# An antibody Fv against a family I36 peptidase inhibitor

The starting design is an antibody Fv that sits across several strands and adjoining loops of its target, a protein of peptidase inhibitor family I36 from Actinomycetes.

Starting design: VH: QITLKESGPTLVKPTQTLTLTCTVSGFSLTEYGVHWIRQPPGKALEWLGVIFSDDHKFYNAAFMSRLTITKDNSKNQVVLTMNNMDPVDTATYYCAREGRPSNALHYWGQGTLVTVSS VL: DIQMTQSPSSLSASVGDRVTITCKASQDIEKRLAWYQQKPGKAPKLLIYDASKRATGVPDRFSGSGYGTDFTFTISSLQPEDIATYFCQQEYHLPSTFGQGTKLEIK

Target: MKYRMAAAMALAAGTVLAGIASGPASASTAEDNERCQDATYPSVAFSHKVCVTFRGSGGANDVIRMNVNSFGRTGIGHWELFGPHGTISNSLDGEWKDRRHDWAGYQDSSFGDLWCAVFWRDGGGGSGYYRATPPVCVKSYYP

Structure prediction before any mutation:
């Protein structure tokens, strides 16, 4: 696994502790809810799922965890997680094959905010990164 | 010295499969990707796709149903295959490589004109 | 996919004139834009990368600027050998995309 620009951003591979799994759409008794969005790209042979764990009470659902689960061979590069306040987390550089990147922390969220993942493909030879996918996002909601 | 050179047939009949080879020198296909671009006579450049160092491919969606890019690292060759050729596919076909420190295409082959006609 | 729109499609100018060509991206590409010159019967030649950096051996009369979605390519004093078609390319998103080209003629 290679380190490149992601290492310069002081990224840390985090383990997402088992939170409350997203199940039925009921938030009345649970503090944490996970919401996910899938994507499949016909022009490349992979797919991914971005999931966001919200914690809310009364009005706003703030973000406490994010992950992206990459299915198939995504390629050499890294995942970026981001939201309305900018980049949240960059994964380590390297070969991505059936892998997951996790972040845990806290981000203020408002209704309608987008919490997204995008893959950055390494162009090779020190040339730079391509944005290899459109961002795939989970939208903040009110119960 | 970094070079790329396209080779293959210059005339193809409609419905036939085109196979073009890009032979590279001065760099390793295990380190750099190679792009394919075409240009119909008098028209704009069209990006077809890329094969990266790890064999991952990305194709222009307009062509992906009939386009395949492969390579042989030990032979320094990248191969374009395009099925079901049509007269509208008449174009000059180029292979190209990125430069450093950008993704811009610093190195181009001379191109090969492929005519598709009955 | 990112659409690259060049303006104008063609233009005529006199030797010594300042020539300006623009390129607009349908989404933010930061500075990741290249400009190519293509003379008849030849492969494209990279002139400008990263919006404003000249490739090796490119004369000073060629320049570029821009960030985000709006980019400009300038020839400060047009020379007879500058007859060509000029293309922009975004080098940031996959799939990579080219502008439709600008054909430059000299009066």
């Amino acid at each position: 696994m290679k380190y490149r620009m992601a290492a310069a951003m002081a990224l840390a591979a985090g383990t997402v502790l088992a939170g409350i799994a997203s199940g039925p759409a009921s938030a009345s008794t649970a503090e944490d809810n996970e919401r996910c969005q899938d994507a499949t790209y016909p022009s490349v042979a992979f797919s991914h799922k971005v999931c966001v764990t919200f914690r809310g009470s009364g009005g706003a659902n703030d973000v406490i965890r994010m992950n992206v689960n990459s299915f198939g061979r995504t390629g050499i590069g890294h995942w970026e997680l981001f939201g309305p306040h900018g980049t949240i987390s960059n994964s380590l550089d390297g070969e991505w094959k059936d892998r997951r990147h996790d972040w845990a922390g806290y981000q203020d969220s408002s209704f309608g905010d987008l919490w997204c993942a995008v893959f950055w493909r390494d162009g090779g030879g020190g040339s730079g990164y391509y944005r290899a996918t459109p961002p795939v996002c989970v939208k903040s909601y009110y119960p | 010295q970094i070079t790329l050179k396209e080779s293959g047939p210059t005339l193809v009949k409609p419905t036939q499969t085109l196979t073009l080879t890009c032979t590279v020198s001065g760099f390793s296909l295990t380190e750099y990707g190679v792009h394919w671009i075409r240009q119909p006579p008098g028209k704009a450049l069209e990006w077809l796709g890329v094969i990266f160092s790890d064999d991952h491919k990305f194709y222009n969606a307009a062509f992906m149903s009939r386009l395949t890019i492969t390579k042989d690292n030990s032979k320094n060759q990248v191969v374009l295959t395009m099925n079901n050729m049509d007269p509208v596919d008449t174009a000059t076909y180029y292979c190209a490589r990125e430069g450093r420190p950008s993704n811009a295409l610093h190195y181009w082959g001379q191109g090969t004109l492929v005519t598709v006609s009955s | 996919d990112i659409q690259m729109t060049q303006s104008p499609s063609s233009l005529s100018a006199s030797v010594g004139d300042r020539v300006t060509i623009t390129c607009k991206a349908s989404q933010d590409i930061e500075k990741r834009l290249a400009w190519y010159q293509q003379k008849p019967g030849k492969a494209p030649k990279l002139l400008i990368y990263d919006a404003s950096k000249r490739a090796t051996g490119v004369p000073d009369r060629f320049s570029g600027s821009g960030y985000g979605t709006d980019f400009t390519f300038t020839i400060s004093s047009l020379q007879p050998e500058d007859i060509a078609t000029y293309f922009c390319q975004q080098e940031y998103h996959l799939p990579s995309t080219f502008g439709q080209g600008t054909k430059l003629e000299i009066k």

All structures and binding outcomes here are predicted by a model, and none is measured. Binder residues carry the prefix H: or L: for the heavy or light chain, while target residues have none. Numbering runs sequentially along each chain rather than by an antibody scheme.

The heavy-chain loops CDR-H1 and CDR-H3 meet a glycine-rich target loop running from G123 to G128. Nearby, H:H35 and H:E98 hydrogen-bond to Y130. CDR-H2 lies against V44 and the stretch from R73 to I76, with H:D54 forming a salt bridge to R121. From the light chain, CDR-L3 pairs with the backbone of R131.

Each candidate is made from, and compared with, the best design so far, called the template.

## CDR-L1 at the periphery

The first candidate carries L:D28W, replacing an aspartate that has no stable contact with the target. It outperforms the starting design in silico and becomes the template. The tryptophan makes no stable contact either, so the contacts do not explain the gain.

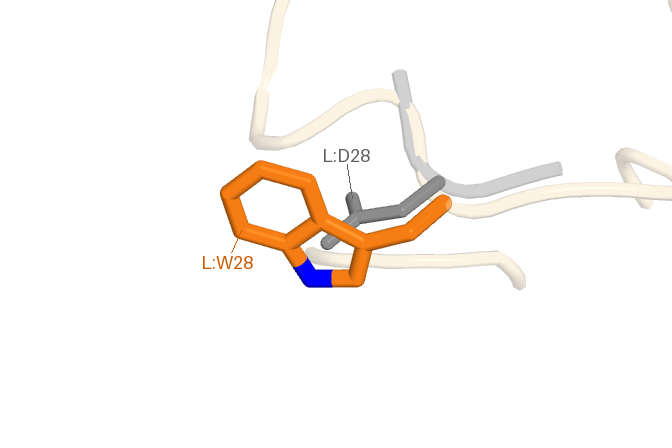
L:D28W, with the old side chain gray and the new one orange; target residues, blue in other close-ups, are too distant to be drawn. Only one of the repeated predictions is pictured each time, with dashes for its possible hydrogen bonds; the discussion ignores those that don't recur across predictions.

## CDR-H3 and the glycine-rich loop

H:R100L replaces an arginine that rests against G125. By the model, this candidate is far less likely to bind, and it is dropped. No reliable placement on the target emerges. A glycine-rich loop offers mostly backbone, which plausibly suits a long hydrogen-bond donor better than a branched hydrocarbon.

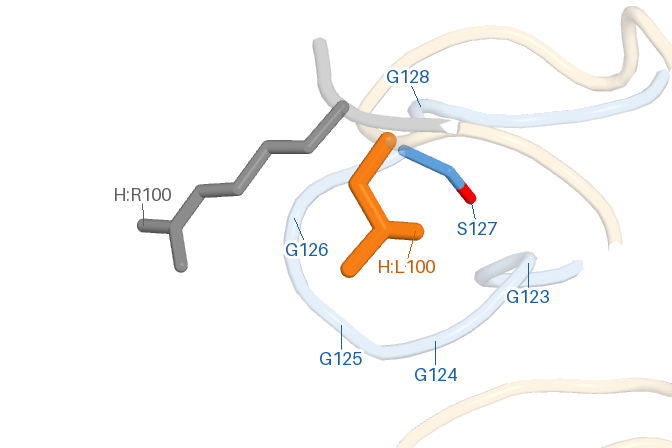
H:R100L laid onto the template's pose, beside target residues G123 to G128.

Next door, H:P101S removes a proline that only grazes G126 and S127. The mutation is predicted to be strongly deleterious, so proline stays. The model cannot place this Fv with confidence. Since proline touches so little, its value may lie in restricting the backbone and shaping CDR-H3.

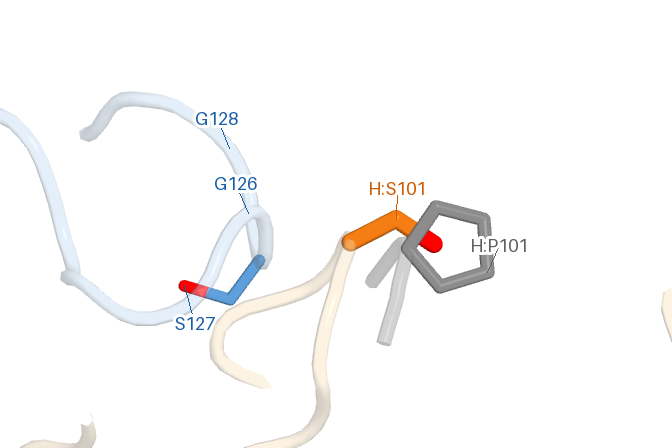
H:P101S laid onto the template's pose, with target residues G126, S127 and G128.

## CDR-L3 along Y130 to P134

L:H93Q exchanges a histidine lying against R131 for glutamine. The change is predicted to be beneficial and is carried forward. Glutamine keeps that contact, hydrogen-bonds to R131 and also reaches T133 and P134. Elsewhere, L:Y92 gains a hydrogen bond to R131, and H:H56 to the T74 backbone. The flexible amide side chain seems to follow this surface better than a ring does.

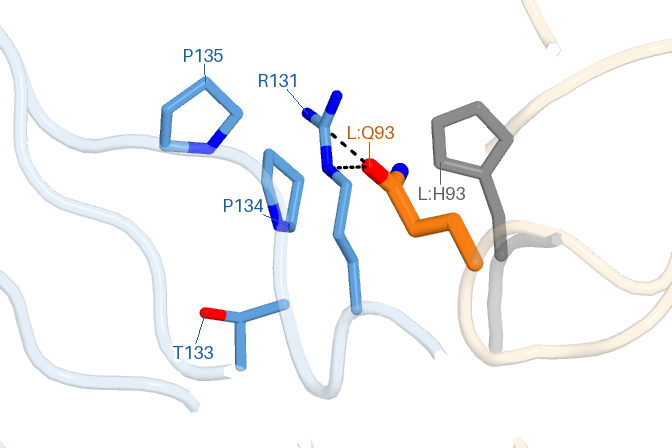
L:H93Q with target residues R131, T133, P134 and P135.

L:E91Y alters a glutamate at the very edge of contact with Y130. This candidate outperforms the template in silico and takes its place. The tyrosine also only brushes Y130, and L:Q93 loses its hydrogen bond to R131, so the contacts offer no explanation. Removing a charge or filling space within the Fv might contribute.

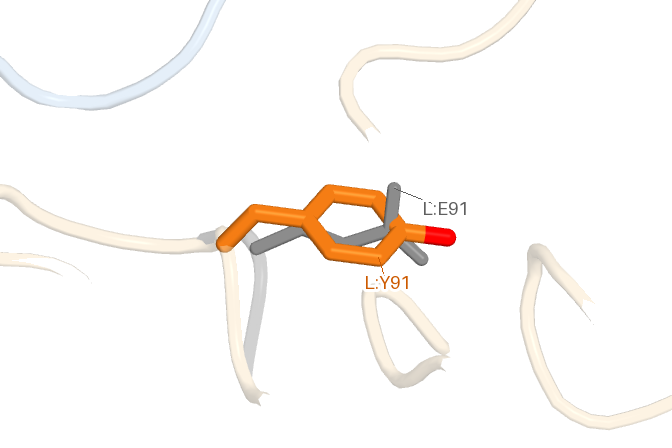
L:E91Y, with no target residue close enough to be drawn.

L:Q93H puts histidine back where glutamine now touches R131, T133 and P134. The candidate underperforms by a wide margin in silico, and glutamine is retained. Histidine again reaches only R131. Because the template already lacks the hydrogen bond from L:Q93, glutamine's advantage more likely comes from its fit against T133 and P134.

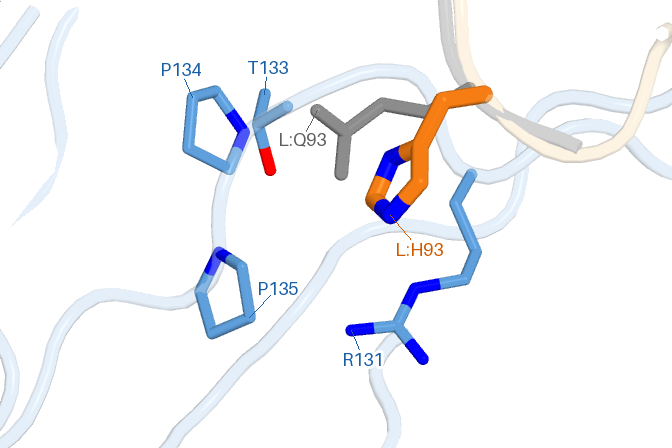
L:Q93H with target residues R131, T133, P134 and P135.

## Around S127 and Y130

H:P101T tries threonine in place of the proline, which in this template just skims S127. The model makes binding much less likely, and the template stands. Threonine lightly touches G126 and S127, too small a difference to explain the result. As with serine, the cost is probably the loss of proline's backbone constraint.

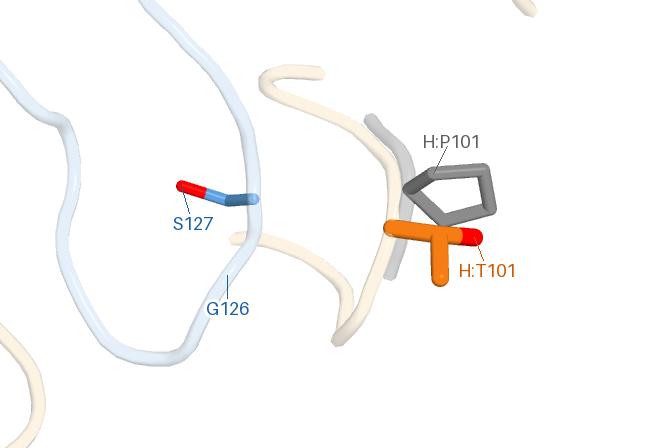
H:P101T with target residues G126 and S127.

The next candidate combines H:E98L, L:Y91L and L:Q93E. In the template, H:E98 lies against S127 and Y130 and hydrogen-bonds to both, L:Y91 grazes Y130, and L:Q93 meets R131, T133 and P134. Together the mutations are predicted to be highly deleterious, and none is kept. There is no dependable pose to inspect. Leucine cannot replace the glutamate's hydrogen bonds, which is a possible cause, but the three effects cannot be separated.

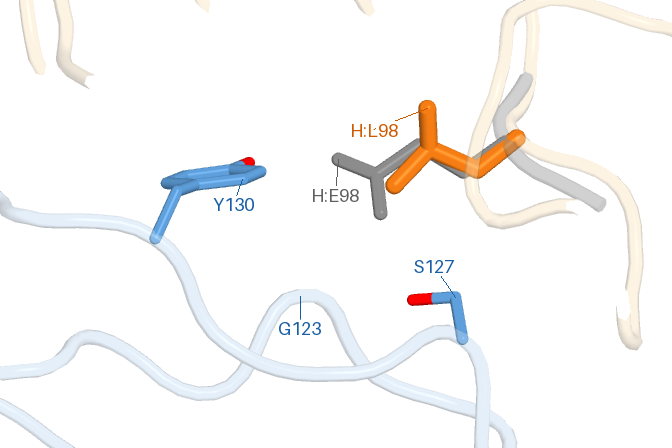
H:E98L laid onto the template's pose, with target residues G123, S127 and Y130.

H:S102L enlarges a serine that now has only marginal contact with S127. In silico the candidate severely underperforms, and it is set aside. The model finds no convincing bound arrangement. This part of CDR-H3 may need a small or polar residue to approach the target loop.

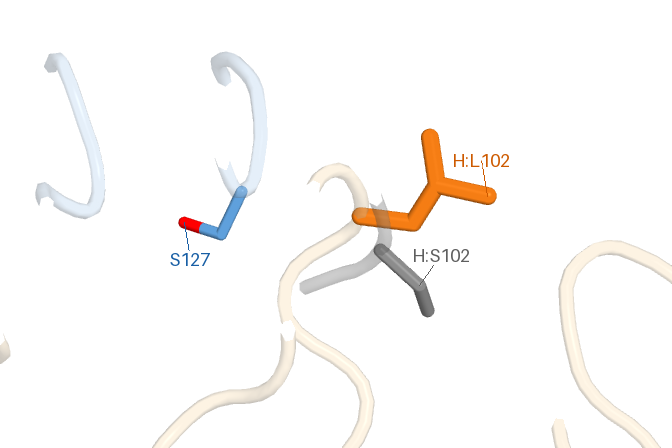
H:S102L laid onto the template's pose, beside target residue S127.

## The heavy chain along G124 to G128

In CDR-H1, H:Y32H changes the ring that lies against G125. The mutation is predicted to be neutral, and the template keeps tyrosine. Histidine holds the same contact, suggesting that a smaller ring serves about as well against glycine. H:H56 also picks up contacts with R73 and G75, and H:F58 with F46, without evident net benefit.

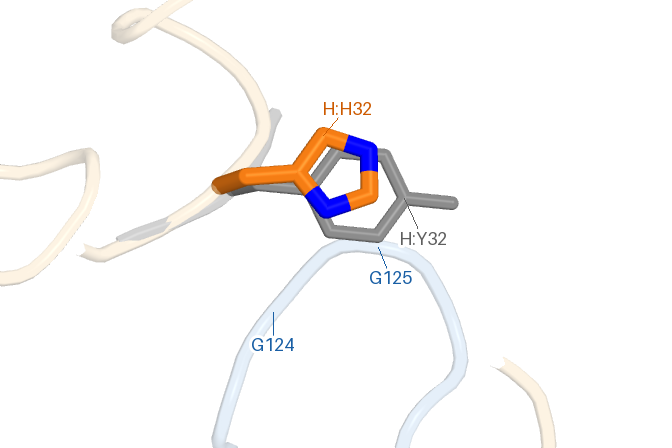
H:Y32H with target residues G124 and G125.

H:N103F replaces an asparagine that hydrogen-bonds to S127 through both backbone and side chain, bonds to the G128 backbone, and nestles against G128 and Y130. This candidate is far less likely to bind, by the model, and is discarded. The Fv adopts a different pose, with phenylalanine against I64 and G105. The bulky ring cannot supply the amide's hydrogen bonds, which probably help hold the original arrangement.

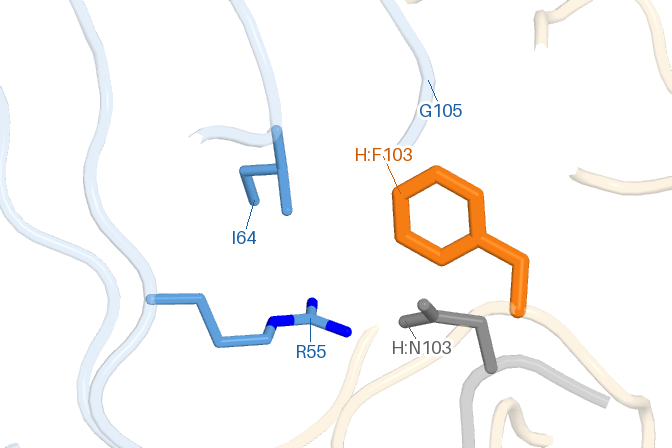
H:N103F with the template laid onto the new pose, near target residues R55, I64 and G105.

H:E31R, H:Y32W and L:Y91L come together in another candidate. Both heavy-chain residues touch G125, H:E31 also through a backbone hydrogen bond, while L:Y91 brushes Y130. The combination underperforms in silico and is not adopted. Arginine keeps the backbone bond but not the packing, tryptophan covers G124 and G125, and leucine grazes Y129 and Y130. L:R32 gains contact with W120, but H:N103 loses its backbone pairing with S127. Larger CDR-H1 residues may disturb the target loop, though L:Y91L could equally be responsible.

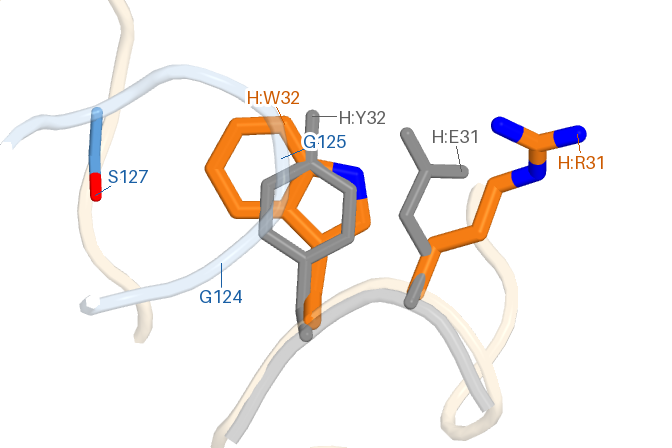
H:Y32W and H:E31R with target residues G124, G125 and S127.

## CDR-L3 at W120 and R131

L:Y92E replaces a tyrosine that lies against W120 and R131 and hydrogen-bonds to R131 through backbone and side chain. The mutation is predicted to be deleterious, so tyrosine remains. Glutamate keeps the backbone bond and the W120 contact, and forms a salt bridge with R131. Hydrogen bonds appear from H:H35 to Y130 and from L:Q93 to R131, and L:Y91 settles against Y130, while L:L94 loses A132. These gains apparently fail to repay the lost packing, perhaps because a salt bridge competing with water is worth less than a ring laid along the arginine.

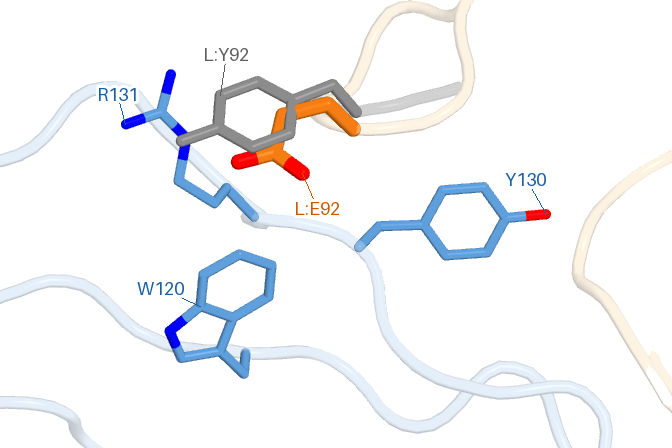
L:Y92E with target residues W120, Y130 and R131.

## CDR-H1 and CDR-H2

A further candidate carries H:Y32F, H:H56I and H:F58L. Beforehand, H:Y32 touches G125, H:H56 rests on T74 and hydrogen-bonds to the R73 and T74 backbone, and H:F58 covers S43 and V44. The candidate is more likely to bind, by the model, and becomes the template. H:F32 keeps the G125 contact, H:I56 trades the hydrogen bonds for packing against R73 and G75, and H:L58 meets V44 and A132. Aliphatic side chains may fit this patch better than rings, but no single mutation can be credited.

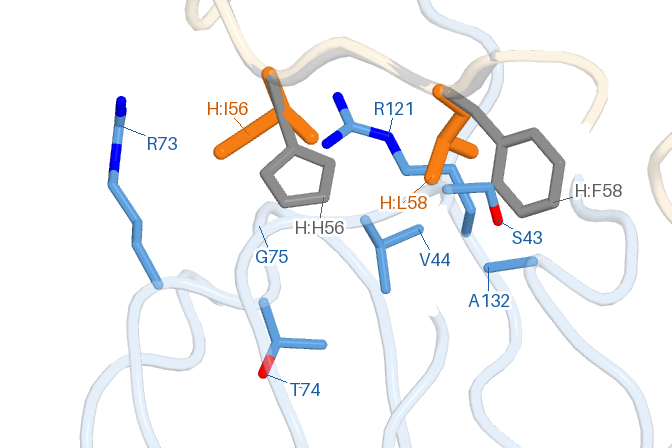
H:H56I and H:F58L with the previous template laid onto the new pose, among target residues including S43, V44, R73, T74, G75 and A132.

## The base of CDR-H3

H:E98R reverses the charge of the glutamate that hydrogen-bonds to S127 and Y130. It underperforms the template in silico and is not carried forward. Arginine instead bonds to the backbone of G124 and S127 and leans on G124. Although H:H35 gains a hydrogen bond to Y130 and L:Y91 packs against that ring, H:N103 loses its hydrogen bonds to S127 and G128. The longer side chain seems to make its own contacts at the expense of its neighbor's.

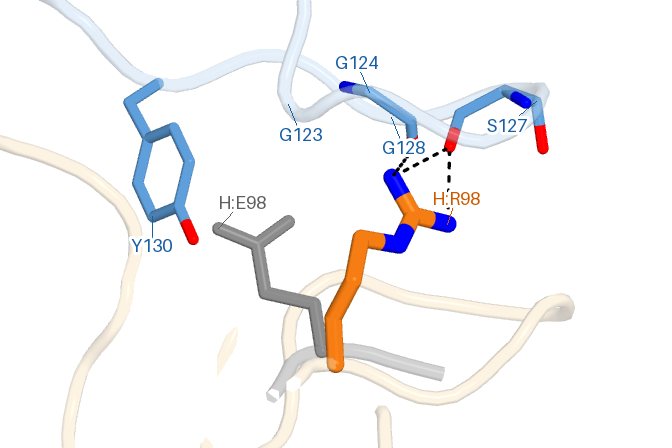
H:E98R with target residues G123, G124, S127, G128 and Y130.

## What the target asks of a binder

The best design carries H:Y32F, H:H56I, H:F58L, L:D28W, L:E91Y and L:H93Q. It far outperforms the starting design in silico, and its interface is predicted with confidence.

Final design: VH: QITLKESGPTLVKPTQTLTLTCTVSGFSLTEFGVHWIRQPPGKALEWLGVIFSDDIKLYNAAFMSRLTITKDNSKNQVVLTMNNMDPVDTATYYCAREGRPSNALHYWGQGTLVTVSS VL: DIQMTQSPSSLSASVGDRVTITCKASQWIEKRLAWYQQKPGKAPKLLIYDASKRATGVPDRFSGSGYGTDFTFTISSLQPEDIATYFCQQYYQLPSTFGQGTKLEIK

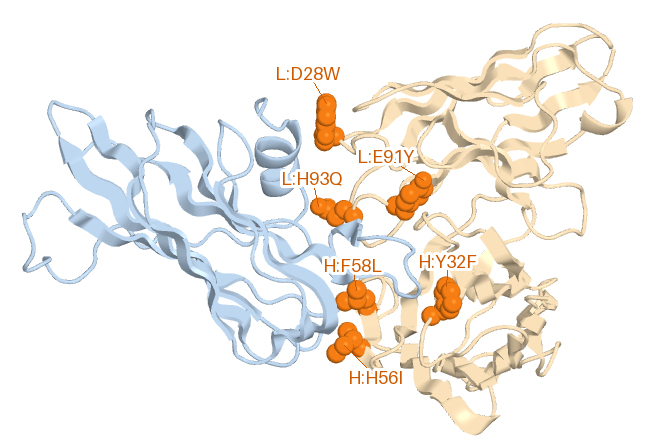
The final complex, with the target pale blue, the binder pale orange and side chains that differ from the start as orange spheres.

At the glycine-rich loop and Y130, the predictions favor a polar CDR-H3 with its shape preserved. H:E98 and H:N103 supply hydrogen bonds around S127, G128 and Y130, and H:R100 bonds to the G125 backbone. Proline at H:101 and a small serine at H:102 are preferred despite touching little. At H:32, a modest ring against G125 appears sufficient.

Along R131, the model favors backbone pairing from L:Y92 and L:L94, an aromatic side chain at L:92, and a glutamine at L:93 that reaches T133 and P134. In CDR-H2, H:F52 and H:D54 engage R121 but are untested, while aliphatic residues at H:56 and H:58 are supported only as a set with H:F32. Aromatics at L:28 and L:91 are favored over the original acids, for reasons the contacts do not reveal.

The predictions argue against putting hydrophobic side chains in place of CDR-H3's polar ones, removing its proline, reversing the charge at H:98, or trading the packing of L:Y92 for a salt bridge.